# Nanobody variants against a bacterial acyl-CoA thioester hydrolase

The target, a bacterial acyl-CoA thioester hydrolase: MSRLHEVSVEFEVPFHDVDILHIVWHGHYYKYMEYGRTALMRSRGLDVPDLQRLGYASLLVDSHCRYTYPLRYADRVRVDAWFVSVTPRLVVAYRIRNLNQDRCSARGQTILVTTDQEGRLLPETPDALLKYLV

The starting nanobody, numbered sequentially rather than by an antibody scheme: EVQLVESGGGLVQPGRSLTLSCAASGFAIIDYRMGWYRQAPGKQRELVAAIDNLGTEYADSVKGRFTISRDNAKNSIYLQMNSLRPEDTALYYCAAIFAIGRISIYYWGQGTQVTVSS

Modelled complex:
Amino acid sequence: MSRLHEVSVEFEVPFHDVDILHIVWHGHYYKYMEYGRTALMRSRGLDVPDLQRLGYASLLVDSHCRYTYPLRYADRVRVDAWFVSVTPRLVVAYRIRNLNQDRCSARGQTILVTTDQEGRLLPETPDALLKYLV
Amino acid sequence: EVQLVESGGGLVQPGRSLTLSCAASGFAIIDYRMGWYRQAPGKQRELVAAIDNLGTEYADSVKGRFTISRDNAKNSIYLQMNSLRPEDTALYYCAAIFAIGRISIYYWGQGTQVTVSS
């Protein structure tokens, strides 16, 4: 199964992400997924300002993360992000890897719906956006 | 739209040479770190060579055999691969690396297959 428009983001775990158990607190993994999603959307020319210019916004309606290996202070992290589908909703999948230990740390998925400028949910991805995604 | 298109892969005999090319669009390569990565089946994607305004970097396994170069006017990078070995067999990816603060964002091409066998 090919990963549509995959991007990767690498960074080092900062001190302030680590909890008393000496591992990254689980909530920060959603922040890490957002780094990947932002890069993915930018790569298609659909960053927040682009969506606003086109008359749209994206709203996160579902997210999950399954944790399989810890991230520790100063570990190098890679977040891979790609589209699973782009209509009727944007479904983005993620893999978070601990590069120091060469292990998969987490897998996740987010689902986003498109809204108009008034915040009204659209039933499917508008054709005006689809041309950036396919 | 950031786009990277690789070419030049193929089947070659050990000891022979290939040149890979990557044409970039949507950004000027002079402003970013560019690189070649490779991935063999069942293995992680690994750095082969990278180039920026400060110089070049090579994986130990390819030093002396591979040379990365860029042509800013054609907005393209190249990988000259000499003395190819069967262990060089992999899918080779062009990468554009955007550093924003302490975060690096990798944009990948589709890859071009290099197979080294007799």

None of these binders was made or assayed; all structures and binding effects are predictions.

## 1. I103V, S104D and Y107P

The first variant changed three CDR3 residues. Binder I103 had rested against target Y35, S104 had paired backbones with target E10, and Y107 had lain against target V7 and S43. The combination was predicted to be a large setback.

The model could not place this variant reliably. Proline may have distorted the extended CDR3, and aspartate may have repelled target E10, but the effects could not be separated.

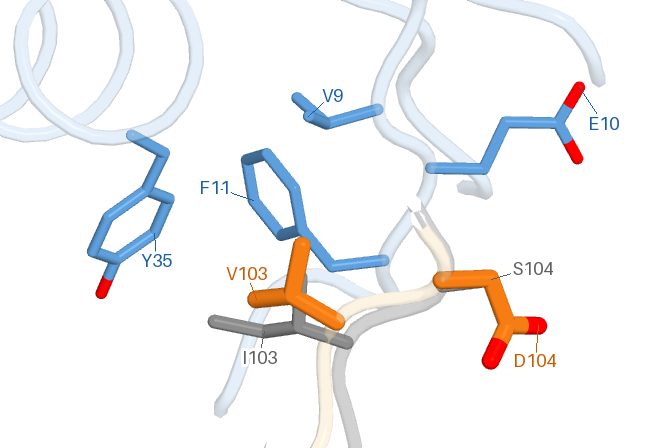
Binder mutations I103V and S104D near target V9, E10, F11 and Y35, with old side chains gray, new ones orange and target residues blue. The close-ups each come from a single predicted structure, whose polar contacts are dashed; the discussion ignores those that don't recur across predictions.

## 2. I103L, I105D and Y106G

In the parent, still the starting design, I103 touched target Y35 and I105 touched target V9 and A39. Binder Y106 lay across target S8 and E10 and shared a backbone hydrogen bond with S8. With all three mutated, predicted binding fell steeply.

No dependable complex emerged. Putting aspartate against two nonpolar side chains was a plausible cost, as was exchanging a ring for flexible glycine.

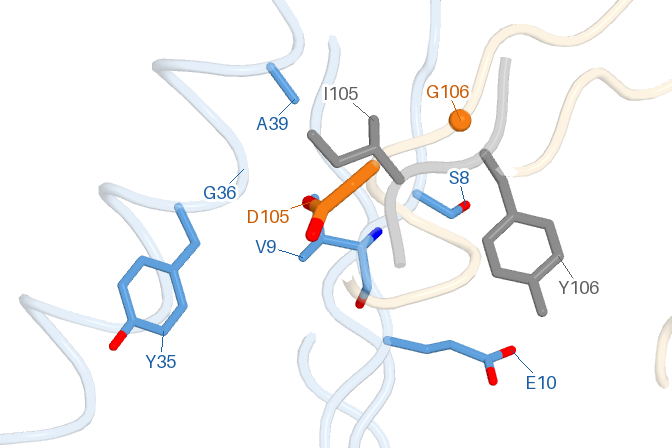
Y106G and I105D overlaid on the parent's pose, with target S8, V9, E10, Y35 and A39.

## 3. Y106K

Here lysine replaced the binder tyrosine that covered target S8 and E10. The variant was expected to bind less tightly than the parent.

Its placement was uncertain, so there was no evidence of a salt bridge to target E10. A flexible chain probably substituted poorly for a flat ring lying on a strand.

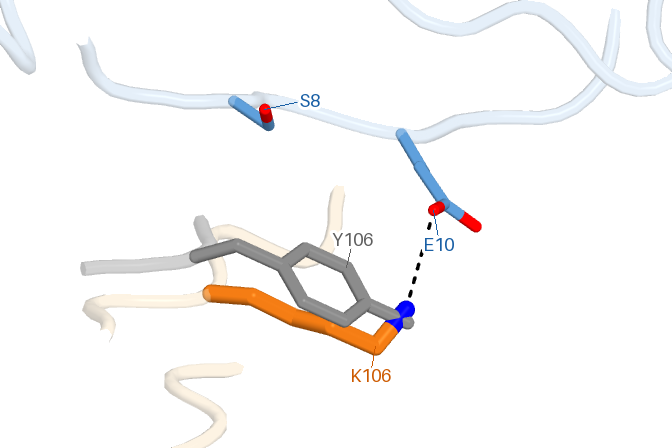
Y106K beside target S8 and E10.

## 4. Y106S

The same tyrosine over target S8 and E10 was cut back to serine. The computed verdict was much worse binding.

Again the model found no convincing arrangement. Serine retained a hydroxyl and a backbone able to hydrogen-bond, which pointed to the ring's surface and reach as the missing ingredients.

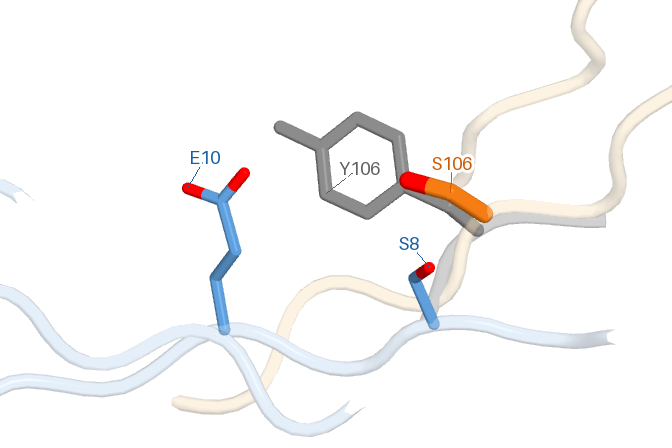
Y106S beside target S8 and E10.

## 5. I103F

Phenylalanine replaced binder I103, whose only partner had been Y35 on a target helix. This was predicted to be a large improvement, and the variant became the parent.

The ring kept target Y35 and also reached V9 and F11 on the strand, apparently filling a hydrophobic patch that isoleucine had only partly covered. Elsewhere, binder R102 gained a hydrogen bond to the backbone of target E12, while binder I105 lost contact with target A39.

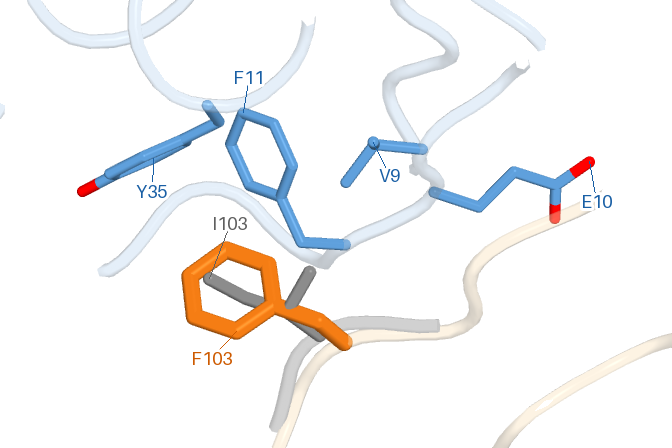
I103F among target V9, E10, F11 and Y35.

## 6. Y106Q

In the new parent, Y106 still lay over target S8 and E10. When it became glutamine, modelled binding dropped sharply.

No trustworthy binding mode was found. An amide offers hydrogen bonds but less flat surface than tyrosine, and F103 seemingly could not make up the difference.

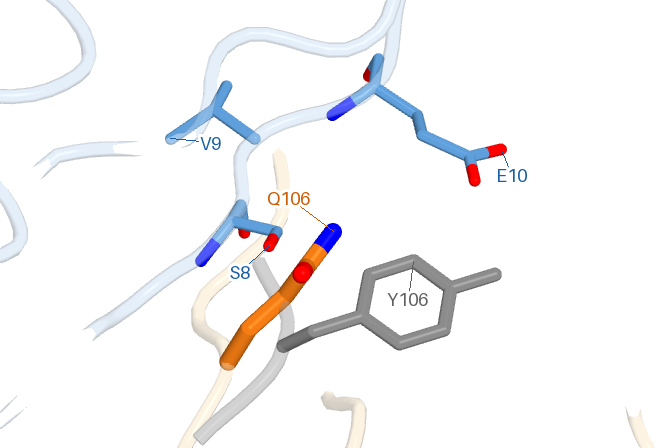
Y106Q overlaid on the parent's pose, with target S8, V9 and E10.

## 7. F103R

Arginine replaced the binder ring that bridged target V9, F11 and Y35. This variant was expected to bind far less tightly than the parent.

The model did not settle on a complex. The likely difficulty was stripping water from a charged guanidinium group to fit it into a largely nonpolar site.

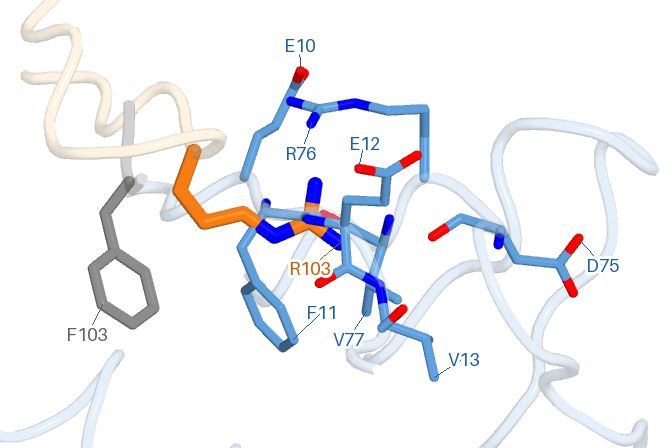
F103R overlaid on the parent's pose, with target E10 to V13 and D75 to V77.

## 8. S104Y, I105K and Y106N

These mutations covered the binder stretch running along the target strand, where S104 paired with target E10, I105 touched V9, and Y106 covered S8 and E10. The prediction came out much worse.

There was no reliable structure to inspect. A charge beside target V9 and the loss of the Y106 ring were both reasonable suspects, and the effect of S104Y stayed unknown.

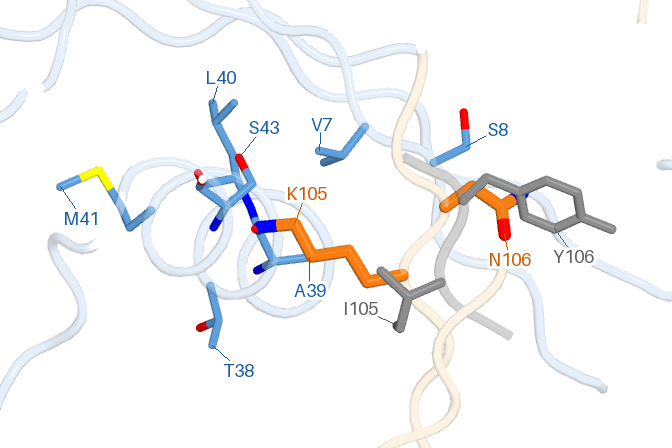
I105K and Y106N overlaid on the parent's pose, with target residues including V7, S8, A39 and S43.

## 9. R102F

Binder R102, which donated a hydrogen bond to the backbone of target E12, became phenylalanine. The model marked this as a setback.

The new ring only grazed target E10 and F11. Phenylalanine has no side-chain donor, so the mutation apparently gave up a polar contact for very little packing, despite sitting right next to F103.

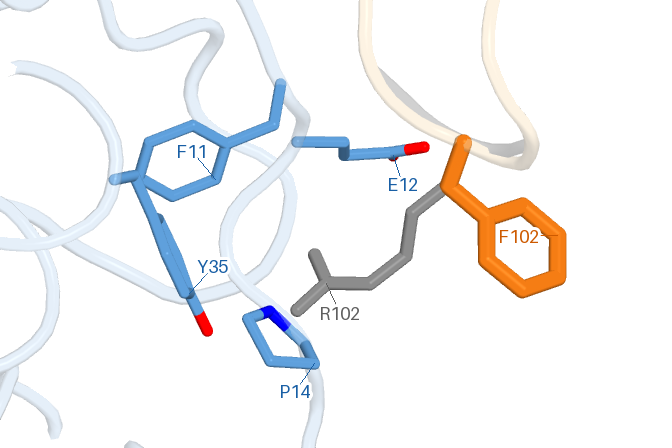
R102F near target F11, E12, P14 and Y35.

## 10. S104I

Binder S104 had held target E10 through a hydrogen bond between backbones. With isoleucine there, predicted binding went up, and S104I joined I103F in the parent.

The backbone bond persisted, and binder Y106 gained a hydrogen bond to target E10. Isoleucine made no new contact itself. Because β-branched residues favor extended conformations, it may have steadied this stretch of CDR3.

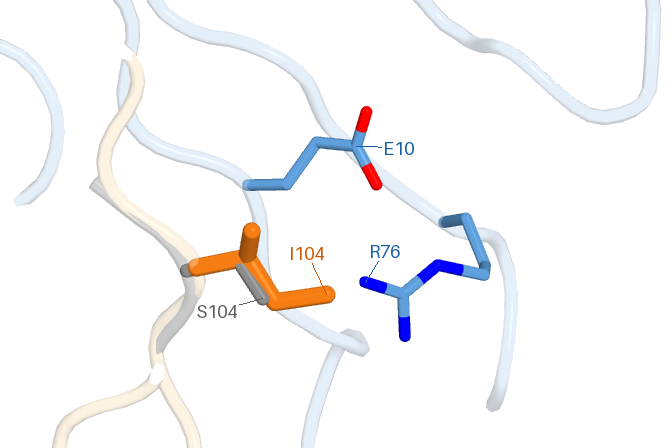
S104I near target E10 and R76.

## 11. I105V

Binder I105, which leaned on target V9, was shortened by one carbon to valine. The variant was expected to bind about as well as the parent, and I105 was retained.

Valine still reached target V9. It is also nonpolar and β-branched, so the extra carbon seemed to contribute little.

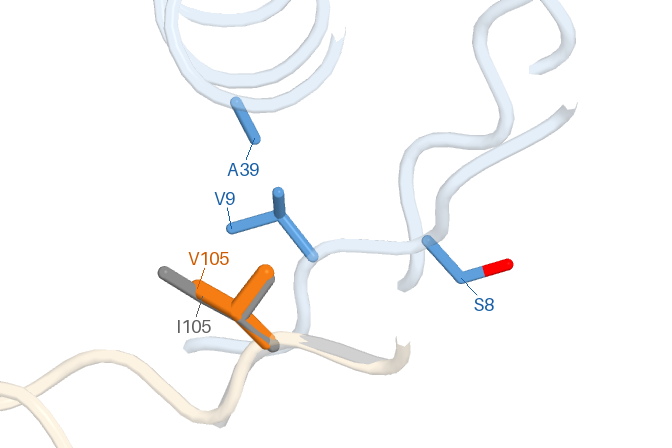
I105V near target S8, V9 and A39.

## 12. I104H, I105S and Y106H

This variant replaced binder I104, paired with target E10; I105, against target V9; and Y106, hydrogen-bonded to target S8 and E10. The prediction was a severe setback.

The binder could not be positioned with confidence. Three more polar side chains probably eroded both the packing and the preference for a strand, though no single mutation could be blamed.

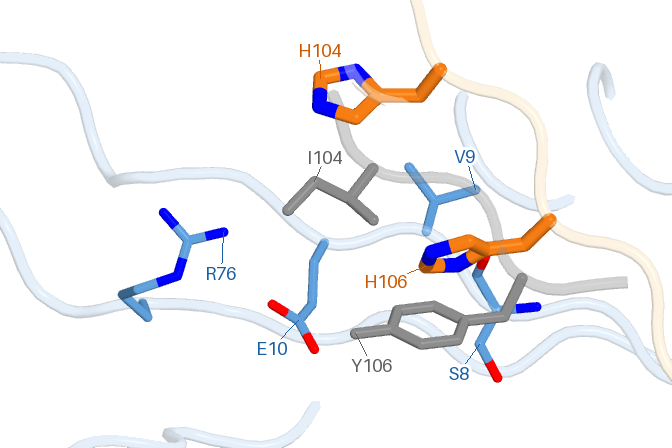
I104H and Y106H overlaid on the parent's pose, with target S8, V9, E10 and R76.

## 13. Y106S

Serine returned at binder position 106, where tyrosine now both covered and hydrogen-bonded target S8 and E10. With this mutation, computed binding went down, though less steeply than in variant 4.

This time a complex held together, perhaps supported by F103 and I104. Serine kept the backbone bond to target S8 but lost the ring's packing and the hydrogen bond to E10, suggesting that the side chain mattered in its own right. Binder I105 regained target A39, which did not compensate.

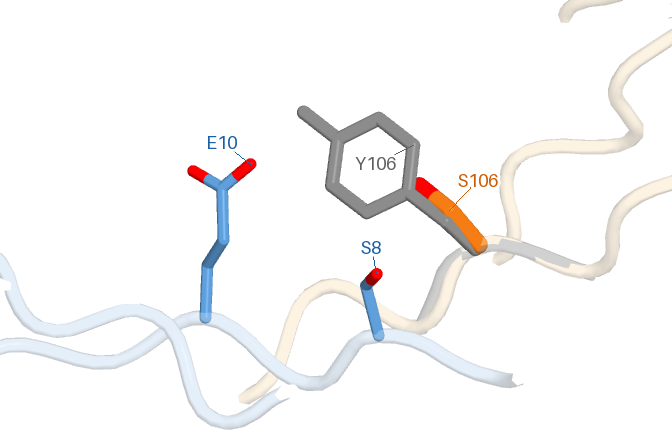
Y106S with target S8 and E10.

## 14. I100R, F103R and I104L

Binder I100 had no stable partner, F103 sat against target V9, F11 and Y35, and I104 paired with target E10. The computed call on mutating all three was far worse.

No clear binding mode remained. F103R had been very damaging alone and could have accounted for this, so little was learned about its companions.

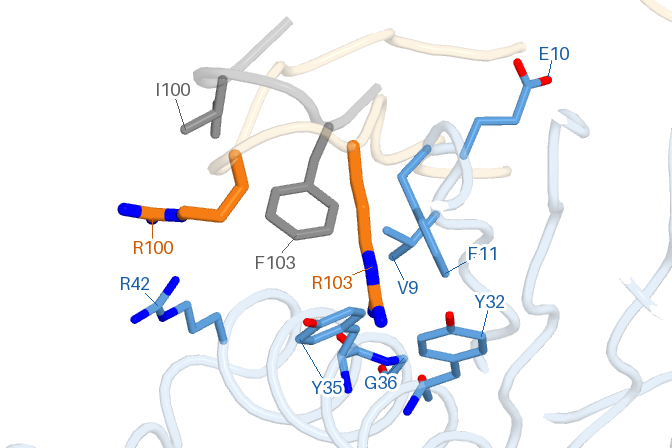
F103R and I100R overlaid on the parent's pose, with target residues including V9, F11, Y35 and R42.

## 15. I30S, F103Y and I104L

Binder I30, in CDR1, made no lasting target contact. It changed along with F103, on the target's hydrophobic patch, and I104, opposite target E10. Together the mutations were predicted to be a major setback.

Y103 kept all three of the ring's partners and added a hydrogen bond to target Y35, while binder R102 lost one it had made to Y35 in the parent. L104 kept the backbone bond and also touched target E10. These contacts did not explain so large a drop. A partly buried hydroxyl or the loss of β-branching might have contributed, but neither was isolated.

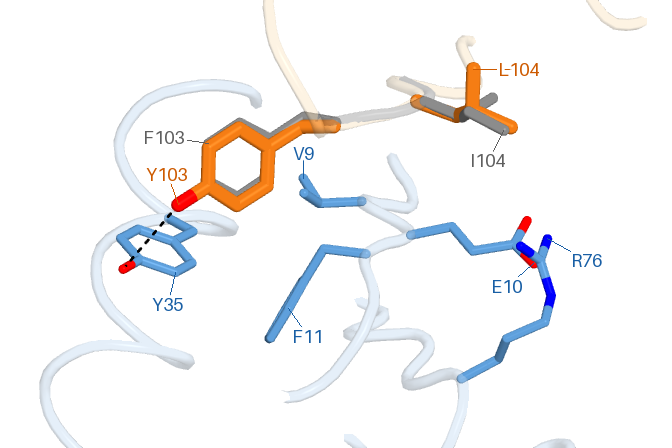
F103Y and I104L among target V9, E10, F11, Y35 and R76.

## 16. L54G, F98K and I100R

None of these binder residues, L54 in CDR2 or F98 and I100 in CDR3, had consistently touched the target. The variant was expected to bind more tightly than the parent, and all three mutations were carried forward.

G54 and K98 still had no regular partners, and R100 sat near target R42, a pairing that would ordinarily repel. The backbone of binder V2 gained a hydrogen bond to target R44, while binder W108 lost its packing against target S8. The contacts gave no clear reason for the gain, and no one mutation could take the credit.

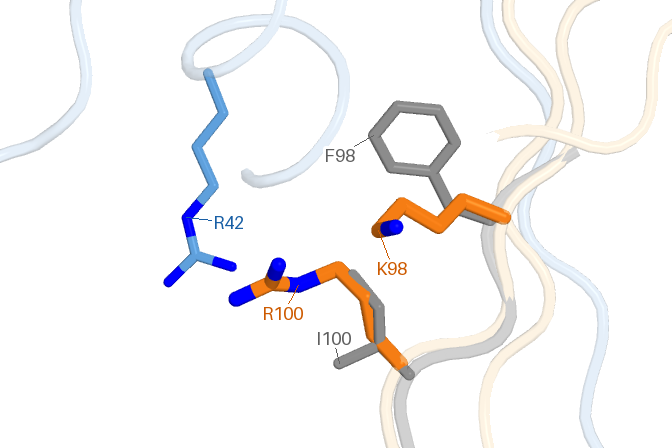
I100R and F98K with target R42.

## 17. F103R

Arginine again replaced the ring contacting target V9, F11 and Y35, now in the updated parent. The predicted result was a large loss.

Here the complex could be modelled. R103 reached target V9 and Y35 but not F11, and binder R102 lost its hydrogen bond to Y35. Arginine's aliphatic stem apparently mimicked only part of the ring while bringing charge into a nonpolar site.

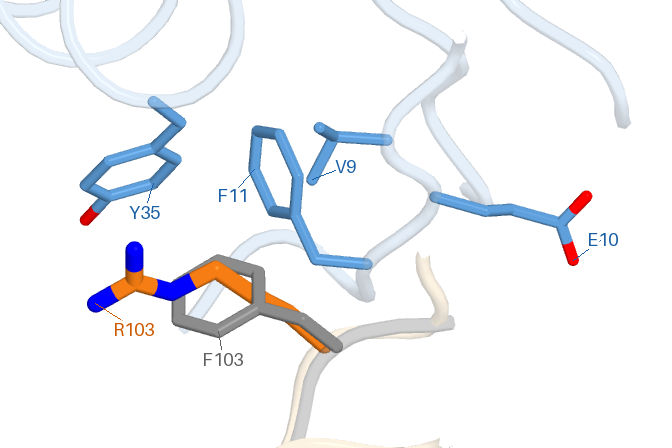
F103R among target V9, E10, F11 and Y35.

## 18. I30S, N53D and F103R

Binder I30 and the CDR2 residue N53 had no persistent contacts, whereas F103 spanned target V9, F11 and Y35. With all three changed, predicted binding fell.

S30 and D53 found no partners, R103 again missed target F11, and the bond from binder R102 to target Y35 was again lost. The drop was milder than for F103R alone, for reasons the contacts did not reveal.

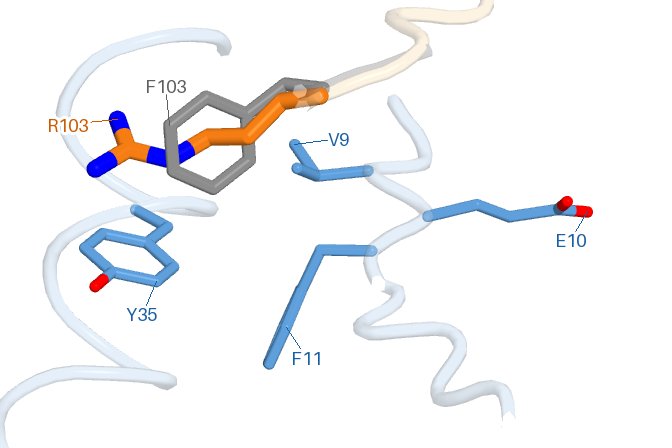
F103R in the triple variant, with target V9, E10, F11 and Y35.

## What this target wants from a binder

The best design was variant 16, carrying L54G, F98K, I100R, I103F and S104I. It had a confidently modelled interface and was predicted to bind far better than the start.

Its sequence: EVQLVESGGGLVQPGRSLTLSCAASGFAIIDYRMGWYRQAPGKQRELVAAIDNGGTEYADSVKGRFTISRDNAKNSIYLQMNSLRPEDTALYYCAAIKARGRFIIYYWGQGTQVTVSS

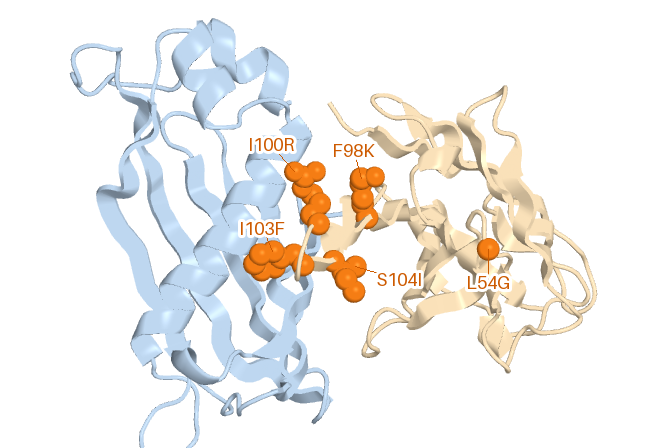
The whole final complex, with the target pale blue, the binder pale orange and side chains that differ from the start as orange spheres.

The predictions favored an extended CDR3 lying along the target strand, with the backbones of binder residues 104 and 106 bonded to target E10 and S8. They preferred phenylalanine at 103 to span target V9, F11 and Y35, and tyrosine at 106 to cover S8 and E10. Isoleucine beat serine at 104, either isoleucine or valine served at 105, and hydrogen-bonding arginine beat phenylalanine at 102.

Around that core, binder Y107 rested on target V7 and S43. The framework contributed too, although it was never varied: binder W108 met target E6, V7 and S8, R45 formed a salt bridge with target E6, Q44 engaged target R97, and V2 bonded to target S43 and R44.

The predictions disfavored arginine at 103 and every tested replacement of Y106. Polar or charged residues at 105, proline at 107 and tyrosine at 103 also looked risky, but they appeared only alongside other mutations, so those warnings were less certain.